Biochemist: Which surface of the target does this minibinder cover?

Structural biologist: The N-terminal strand and a neighbouring helix of RimI, the ribosomal protein S18 acetylase from Paraburkholderia. The binder's second strand pairs with that target strand. Structures and outcomes here are computed, not measured, with each replacement's effect inferred from a model's assessment of the interface.

Biochemist: The target sequence is: MNDESVVVIVRREDPCTLDGRMLVDEAAACAALYAEDGGQARFCVDDVRSSRSAFVIARAVDGHAIGCGALRRLSFEVAELKRIYRRPEWRGVGALILTFLETAAHDLGYRRVVLQTREANRRAIAFYQRHGYTTTEPFGDYAGVGDARCFMKALPPPREM

The 63-residue starting binder is: MIEIYSIFFNGKVITVIQINKKSEKKILKKFKKALEELMKEYGAKEYSIEKTPDGDFKVFVKI

This is the structural model for those sequences.
């Protein structure tokens, strides 16, 4: 590991701020490179402004934004991750975003986390597989989307509290 | 060496921080400053640190 990016901080932030909107737009542009269908899988900021959701921004210690991720409710026991994104020059940030979102999903009482990427996005597929995700049945709007690869990861049992 | 700190308030994760321990005192100072600012934001006066079996850390801050 080089010394260029030695402290990265991931926190909940409002997706409607300038940085949040820019990162979400960048994530959408990156996702579009791999998607063949035009109007599916829109990200709705209202999905991450509720009590059982989260939107996070990863920042360098000097405060500049470098990545984002979102967690929304799919069902009582299942959370969906969306818009997992890092700016290209910031390696390793995806793992931090996953750590936050998976921990937050556990805190919120979810039993499983699901997500989707496209078959053409080989780097994302490898990334999620390295982090313990396994292929699952298409969920939500991805049923019948032939180039969608859906993943799941089980969470530990809920804590007492 | 890369260390990951998950910081909790009232049983919920509020921040995750990655540190590269190869770096010298500058990085520790930045981490301490980030933790202090976070504690002020939440009104926390105390914290404890727990090392996980994976070699990462959990930090529990409280009032």
């Amino acid at each position: 590991m080089n010394d260029e990016s030695v402290v990265v901080i991931v926190r909940r932030e409002d997706p409607c701020t300038l940085d949040g909107r820019m990162l979400v737009d960048e994530a959408a542009a990156c996702a579009a490179l791999y998607a063949e269908d035009g109007g599916q899988a829109r990200f709705c900021v209202d999905d991450v402004r509720s009590s059982r959701s989260a939107f996070v921004i990863a920042r360098a210690v000097d405060g500049h934004a470098i990545g984002c991720g979102a967690l929304r409710r799919l069902s009582f026991e299942v959370a969906e991750l969306k818009r997992i994104y890092r700016r290209p020059e910031w390696r390793g940030v995806g793992a931090l975003i996953l750590t936050f979102l998976e921990t937050a999903a556990h805190d919120l009482g979810y039993r499983r986390v699901v997500l989707q990427t496209r078959e053409a996005n080989r780097r994302a597929i490898a990334f999620y597989q390295r982090h313990g995700y396994t292929t699952t049945e298409p969920f939500g709007d991805y049923a019948g989307v032939g180039d969608a690869r859906c993943f799941m990861k089980a969470l530990p049992p809920p804590r007492e509290m | 060496m890369i260390e990951i700190y998950s910081i909790f308030f009232n049983g919920k994760v509020i921040t995750v921080i990655q540190i590269n321990k190869k770096s010298e005192k500058k990085i520790l100072k930045k981490f301490k400053k980030a933790l202090e600012e976070l504690m002020k934001e939440y009104g926390a006066k105390e914290y404890s640190i727990e090392k996980t079996p994976d070699g990462d850390f959990k930090v529990f801050v409280k009032i």

What does K12M do?

Structural biologist: Predicted binding is much weaker. Lys12, on the binder's second strand, lies against target Asp107, and with methionine the model cannot place the binder reliably. Losing a positive charge beside that acid may be responsible.

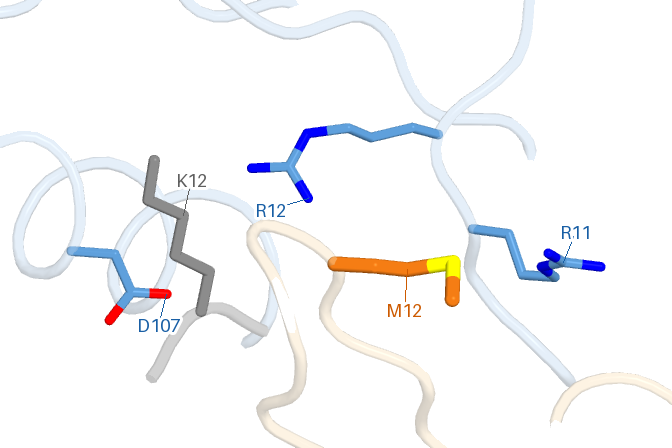
K12M overlaid on the earlier pose near target Arg11, Arg12 and Asp107, with the old side chain gray, the new orange and target residues blue. The close-ups each come from a single predicted structure, whose polar contacts are dashed; a bond that most other predictions lack is treated as absent in the text.

Biochemist: And V16E, on the same strand?

Structural biologist: That candidate is a far poorer predicted binder. Valine pairs backbones with target Val10 and nestles against Leu96, Thr99 and Phe100. Glutamate keeps these contacts and adds a hydrogen bond to Phe100's backbone, but burying a charge in this greasy patch probably costs more than it returns.

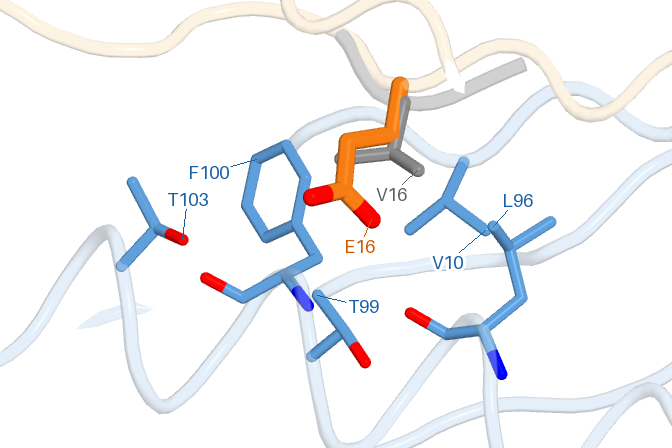
V16E with target Val10, Leu96, Thr99, Phe100 and Thr103.

Biochemist: What about N20D?

Structural biologist: It is much less likely to bind, by the model. Binder Asn20, further along that strand, touches target Val6 and pairs with its backbone. Aspartate could make the same backbone bond, yet no dependable complex emerges, so the added charge is the suspect.

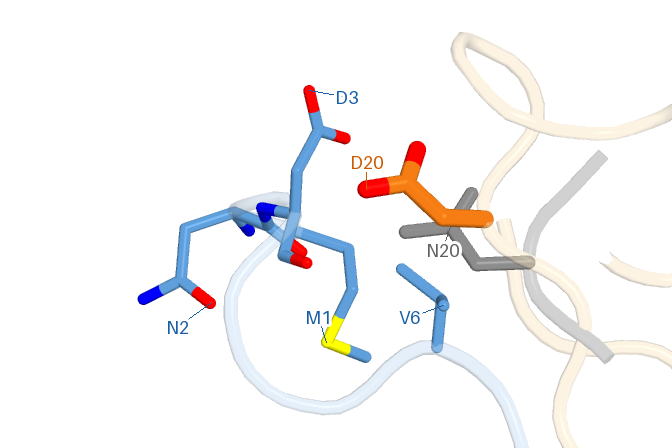
N20D overlaid on the earlier pose near target Met1, Asn2, Asp3 and Val6.

Biochemist: How does L38K fare, in the binder's helix?

Structural biologist: The modelled interaction gets far weaker. Leucine only grazes target Arg11, and lysine leaves the binder's placement uncertain. It may repel the arginine or disturb the binder's core.

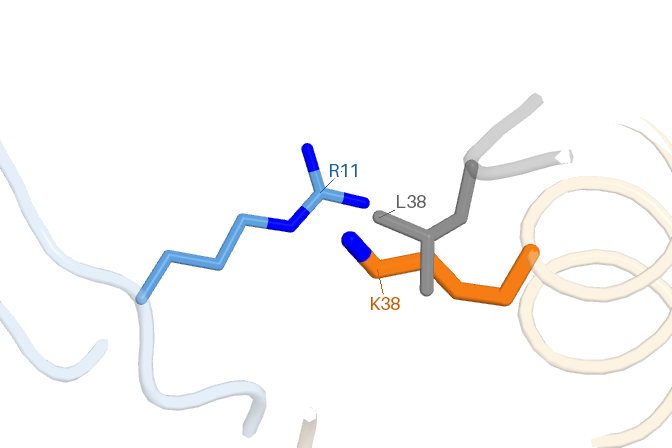
L38K beside target Arg11.

Biochemist: Back on the second strand, what about Q18Y?

Structural biologist: Predicted binding is essentially unchanged. Both residues pair backbones with target Val8 and touch Leu96. The ring adds contact with target Val6 and Val8 without evident benefit, so the starting design remains the running best.

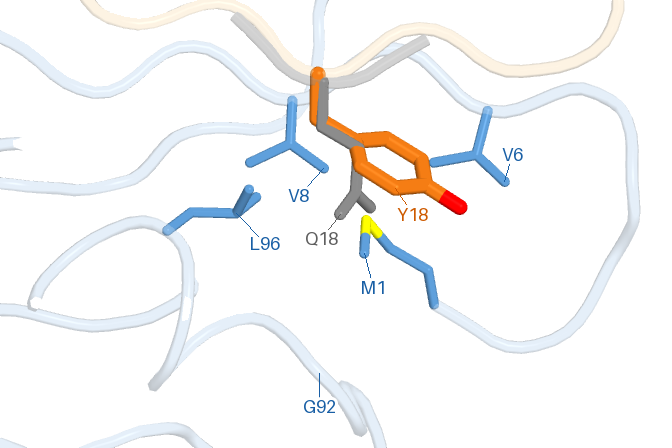
Q18Y with target Val6, Val8 and Leu96.

Biochemist: And S6R, on the first strand?

Structural biologist: This is a better predicted binder, and becomes the running best. Serine hardly reaches target Thr99, whereas arginine lies along Thr99 and Thr103 and hydrogen-bonds to the latter. Its length and polar tip seem to suit these helix threonines.

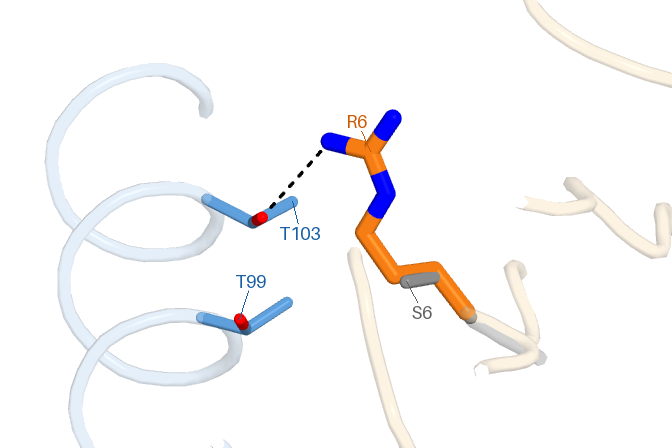
S6R with target Thr99 and Thr103.

Biochemist: With that carried forward, what does I17V do?

Structural biologist: Predicted binding is weaker. Either side chain reaches target Ile9 from the second strand, so the contacts don't explain it. Valine, a carbon smaller, may fill the space less well.

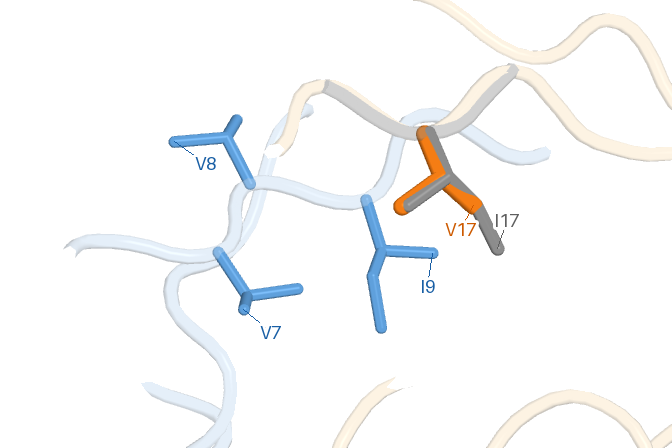
I17V with target Val7, Val8 and Ile9.

Biochemist: What about Y42D, in the helix?

Structural biologist: By the model, this candidate is far less likely to bind. Tyrosine only brushes target Arg11, and aspartate gives no trustworthy arrangement despite offering an opposite charge. Perhaps the ring supports the binder's own fold.

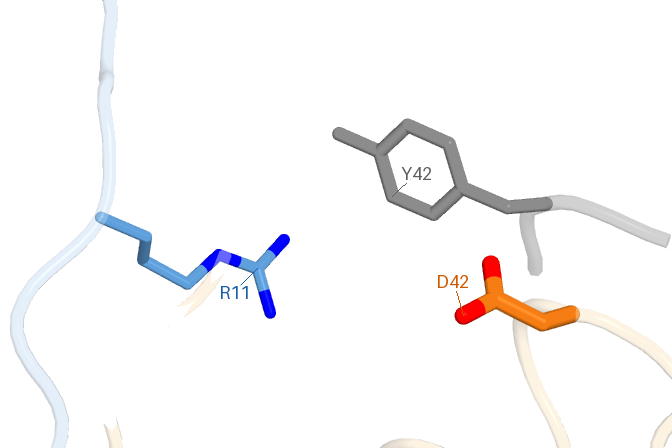
Y42D beside target Arg11.

Biochemist: And F31R, earlier in that helix?

Structural biologist: The modelled interaction gets weaker. Phenylalanine lightly touches target Val7, while arginine finds no lasting partner. Elsewhere, binder Lys30 shifts from target Val61 to Val7, and binder Val16 loses target Leu96. A charge here may unsettle the packing between helix and sheet.

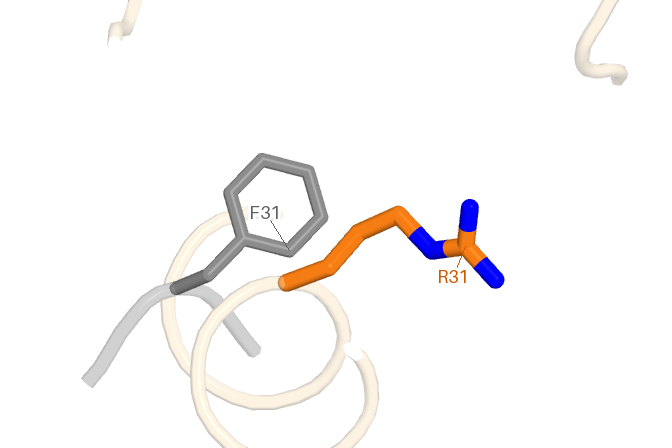
F31R, with no target residue near enough to draw.

Biochemist: What happens with E41G?

Structural biologist: Predicted binding is much weaker. The glutamate forms a salt bridge from the binder's helix to target Arg11, and glycine makes no persistent contact. Losing that bridge is the likely cause, though glycine also tends to destabilize helices.

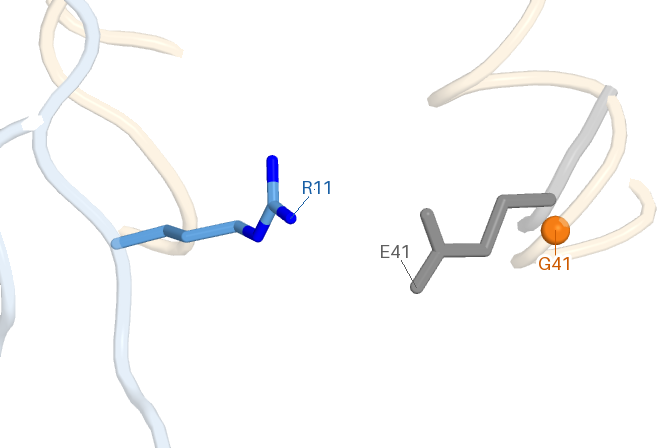
E41G beside target Arg11.

Biochemist: How about L38H?

Structural biologist: It makes a far poorer predicted binder, although histidine contacts target Arg11 more fully than leucine does. Taken with the lysine result, this suggests that leucine's hydrophobic character matters more than touching the arginine.

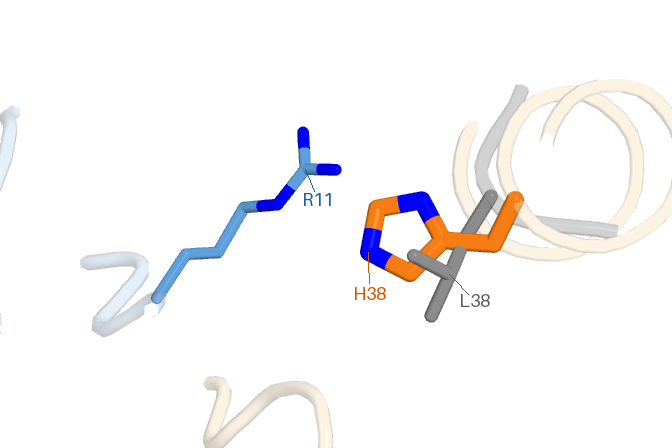
L38H beside target Arg11.

Biochemist: And G11Y, in the loop between the first two strands?

Structural biologist: The modelled interaction gets much weaker. Glycine just skims target Asp107, and with tyrosine the model finds no convincing fit. The turn may need a backbone shape that glycine adopts most easily.

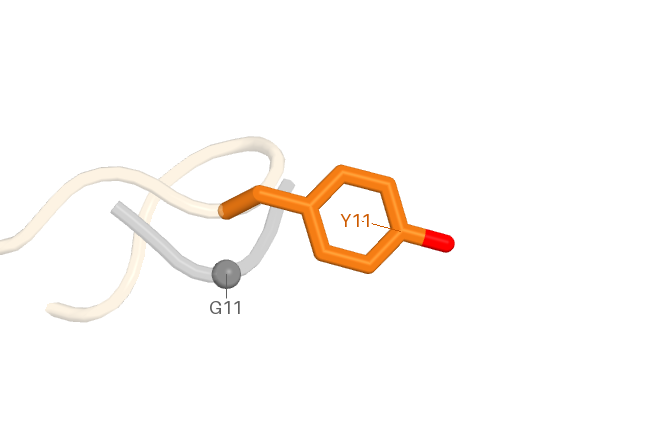
G11Y overlaid on the earlier pose, with no target residue near enough to draw.

Biochemist: What does K12I do next door?

Structural biologist: The candidate is far less likely to bind, by the model. In the running best, Lys12 has only glancing contact with target Asp107, yet isoleucine leaves the docking uncertain. Like methionine, it removes a charge that could attract without close contact.

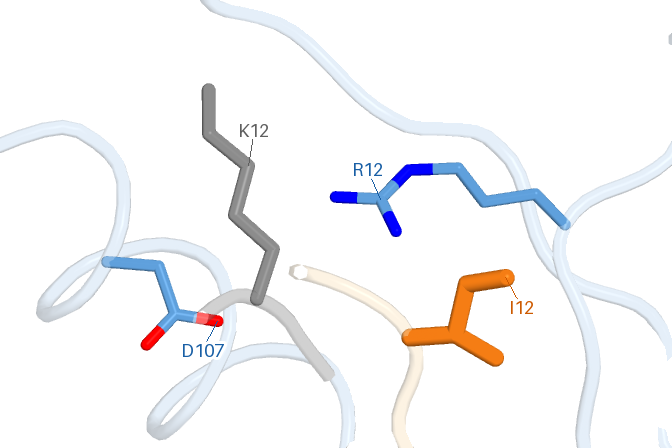
K12I overlaid on the earlier pose near target Arg12 and Asp107.

Biochemist: And A34I, in the helix?

Structural biologist: Predicted binding is stronger, so the running best becomes S6R+A34I. Alanine scarcely reaches target Ile9, while isoleucine rests against it. The larger hydrophobic side chain plausibly fills a gap over the target strand.

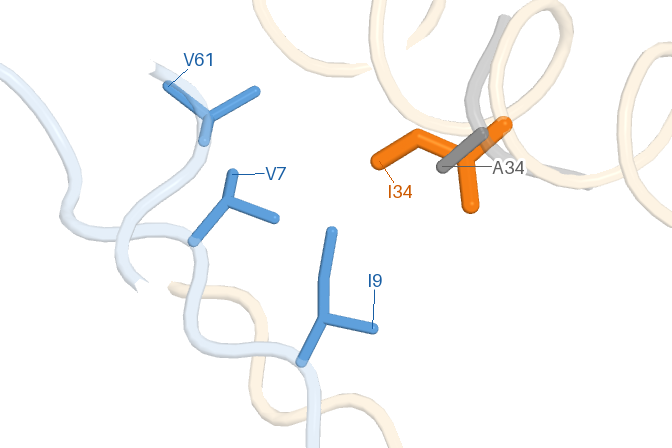
A34I with target Val7, Ile9 and Val61.

Biochemist: How does K12M fare on that background?

Structural biologist: Again it is a much poorer predicted binder. Lysine's slight contact with target Asp107 gives way to a complex the model cannot settle. Both hydrophobic replacements point to a need for charge or polarity here.

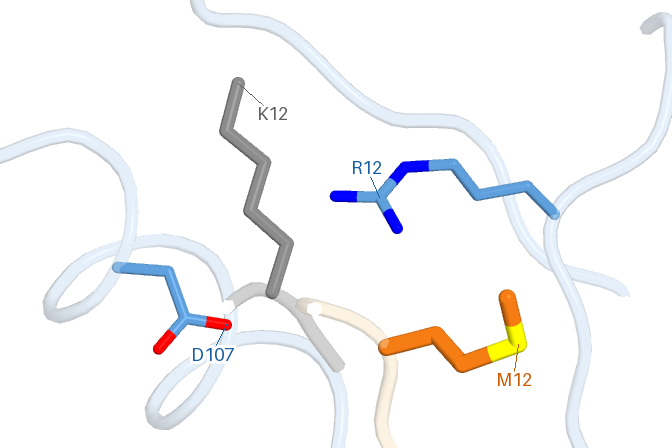
K12M overlaid on the earlier pose near target Arg12 and Asp107.

Biochemist: What about K21A, at the end of the second strand?

Structural biologist: The modelled interaction gets stronger, and the replacement is kept. Lysine has no consistent target partner, whereas alanine sits against target Ser5, which binder Lys30 now touches too. A smaller side chain may let the target's N-terminal segment approach more closely.

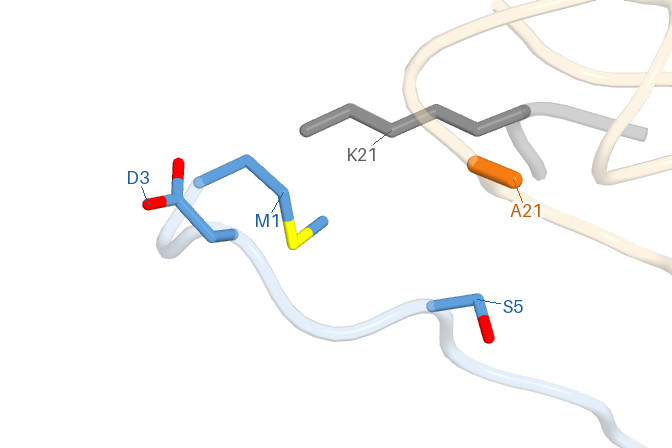
K21A with target Met1, Asp3 and Ser5.

Biochemist: Which candidate is best overall?

Structural biologist: S6R+K21A+A34I, a far better predicted binder than the start, with a confidently modelled interface. Its sequence is: MIEIYRIFFNGKVITVIQINAKSEKKILKKFKKILEELMKEYGAKEYSIEKTPDGDFKVFVKI

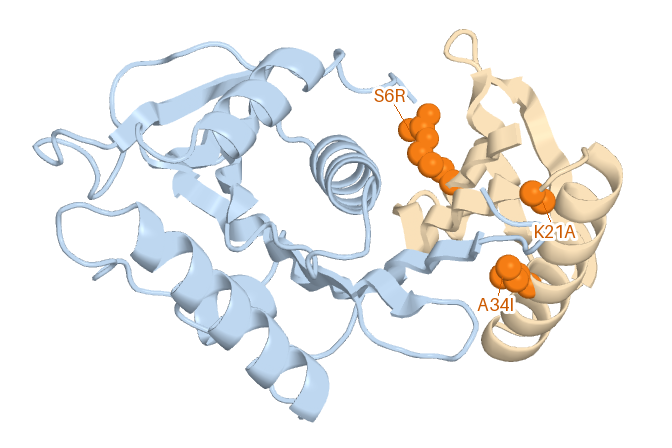
The final complex, target pale blue and binder pale orange, with the S6R+K21A+A34I side chains as orange spheres.

Biochemist: So what does this target want from a binder?

Structural biologist: The predictions favor a paired strand, with the backbones of binder positions 16, 18 and 20 bonded to target Val10, Val8 and Val6. Around it they favor hydrophobic side chains: binder Val16 against target Leu96 and Phe100, and binder Ile17 and Ile34 against target Ile9. At the edges, they prefer binder Arg6 reaching target Thr103, binder Glu41 bridging to target Arg11, binder Lys12 near target Asp107, and a small residue at binder position 21.

They disfavor acids at binder positions 16 and 20, and hydrophobic replacements at 12. They also favor keeping binder Gly11, Phe31, Leu38 and Tyr42, which hardly touch the target but may hold the binder in shape.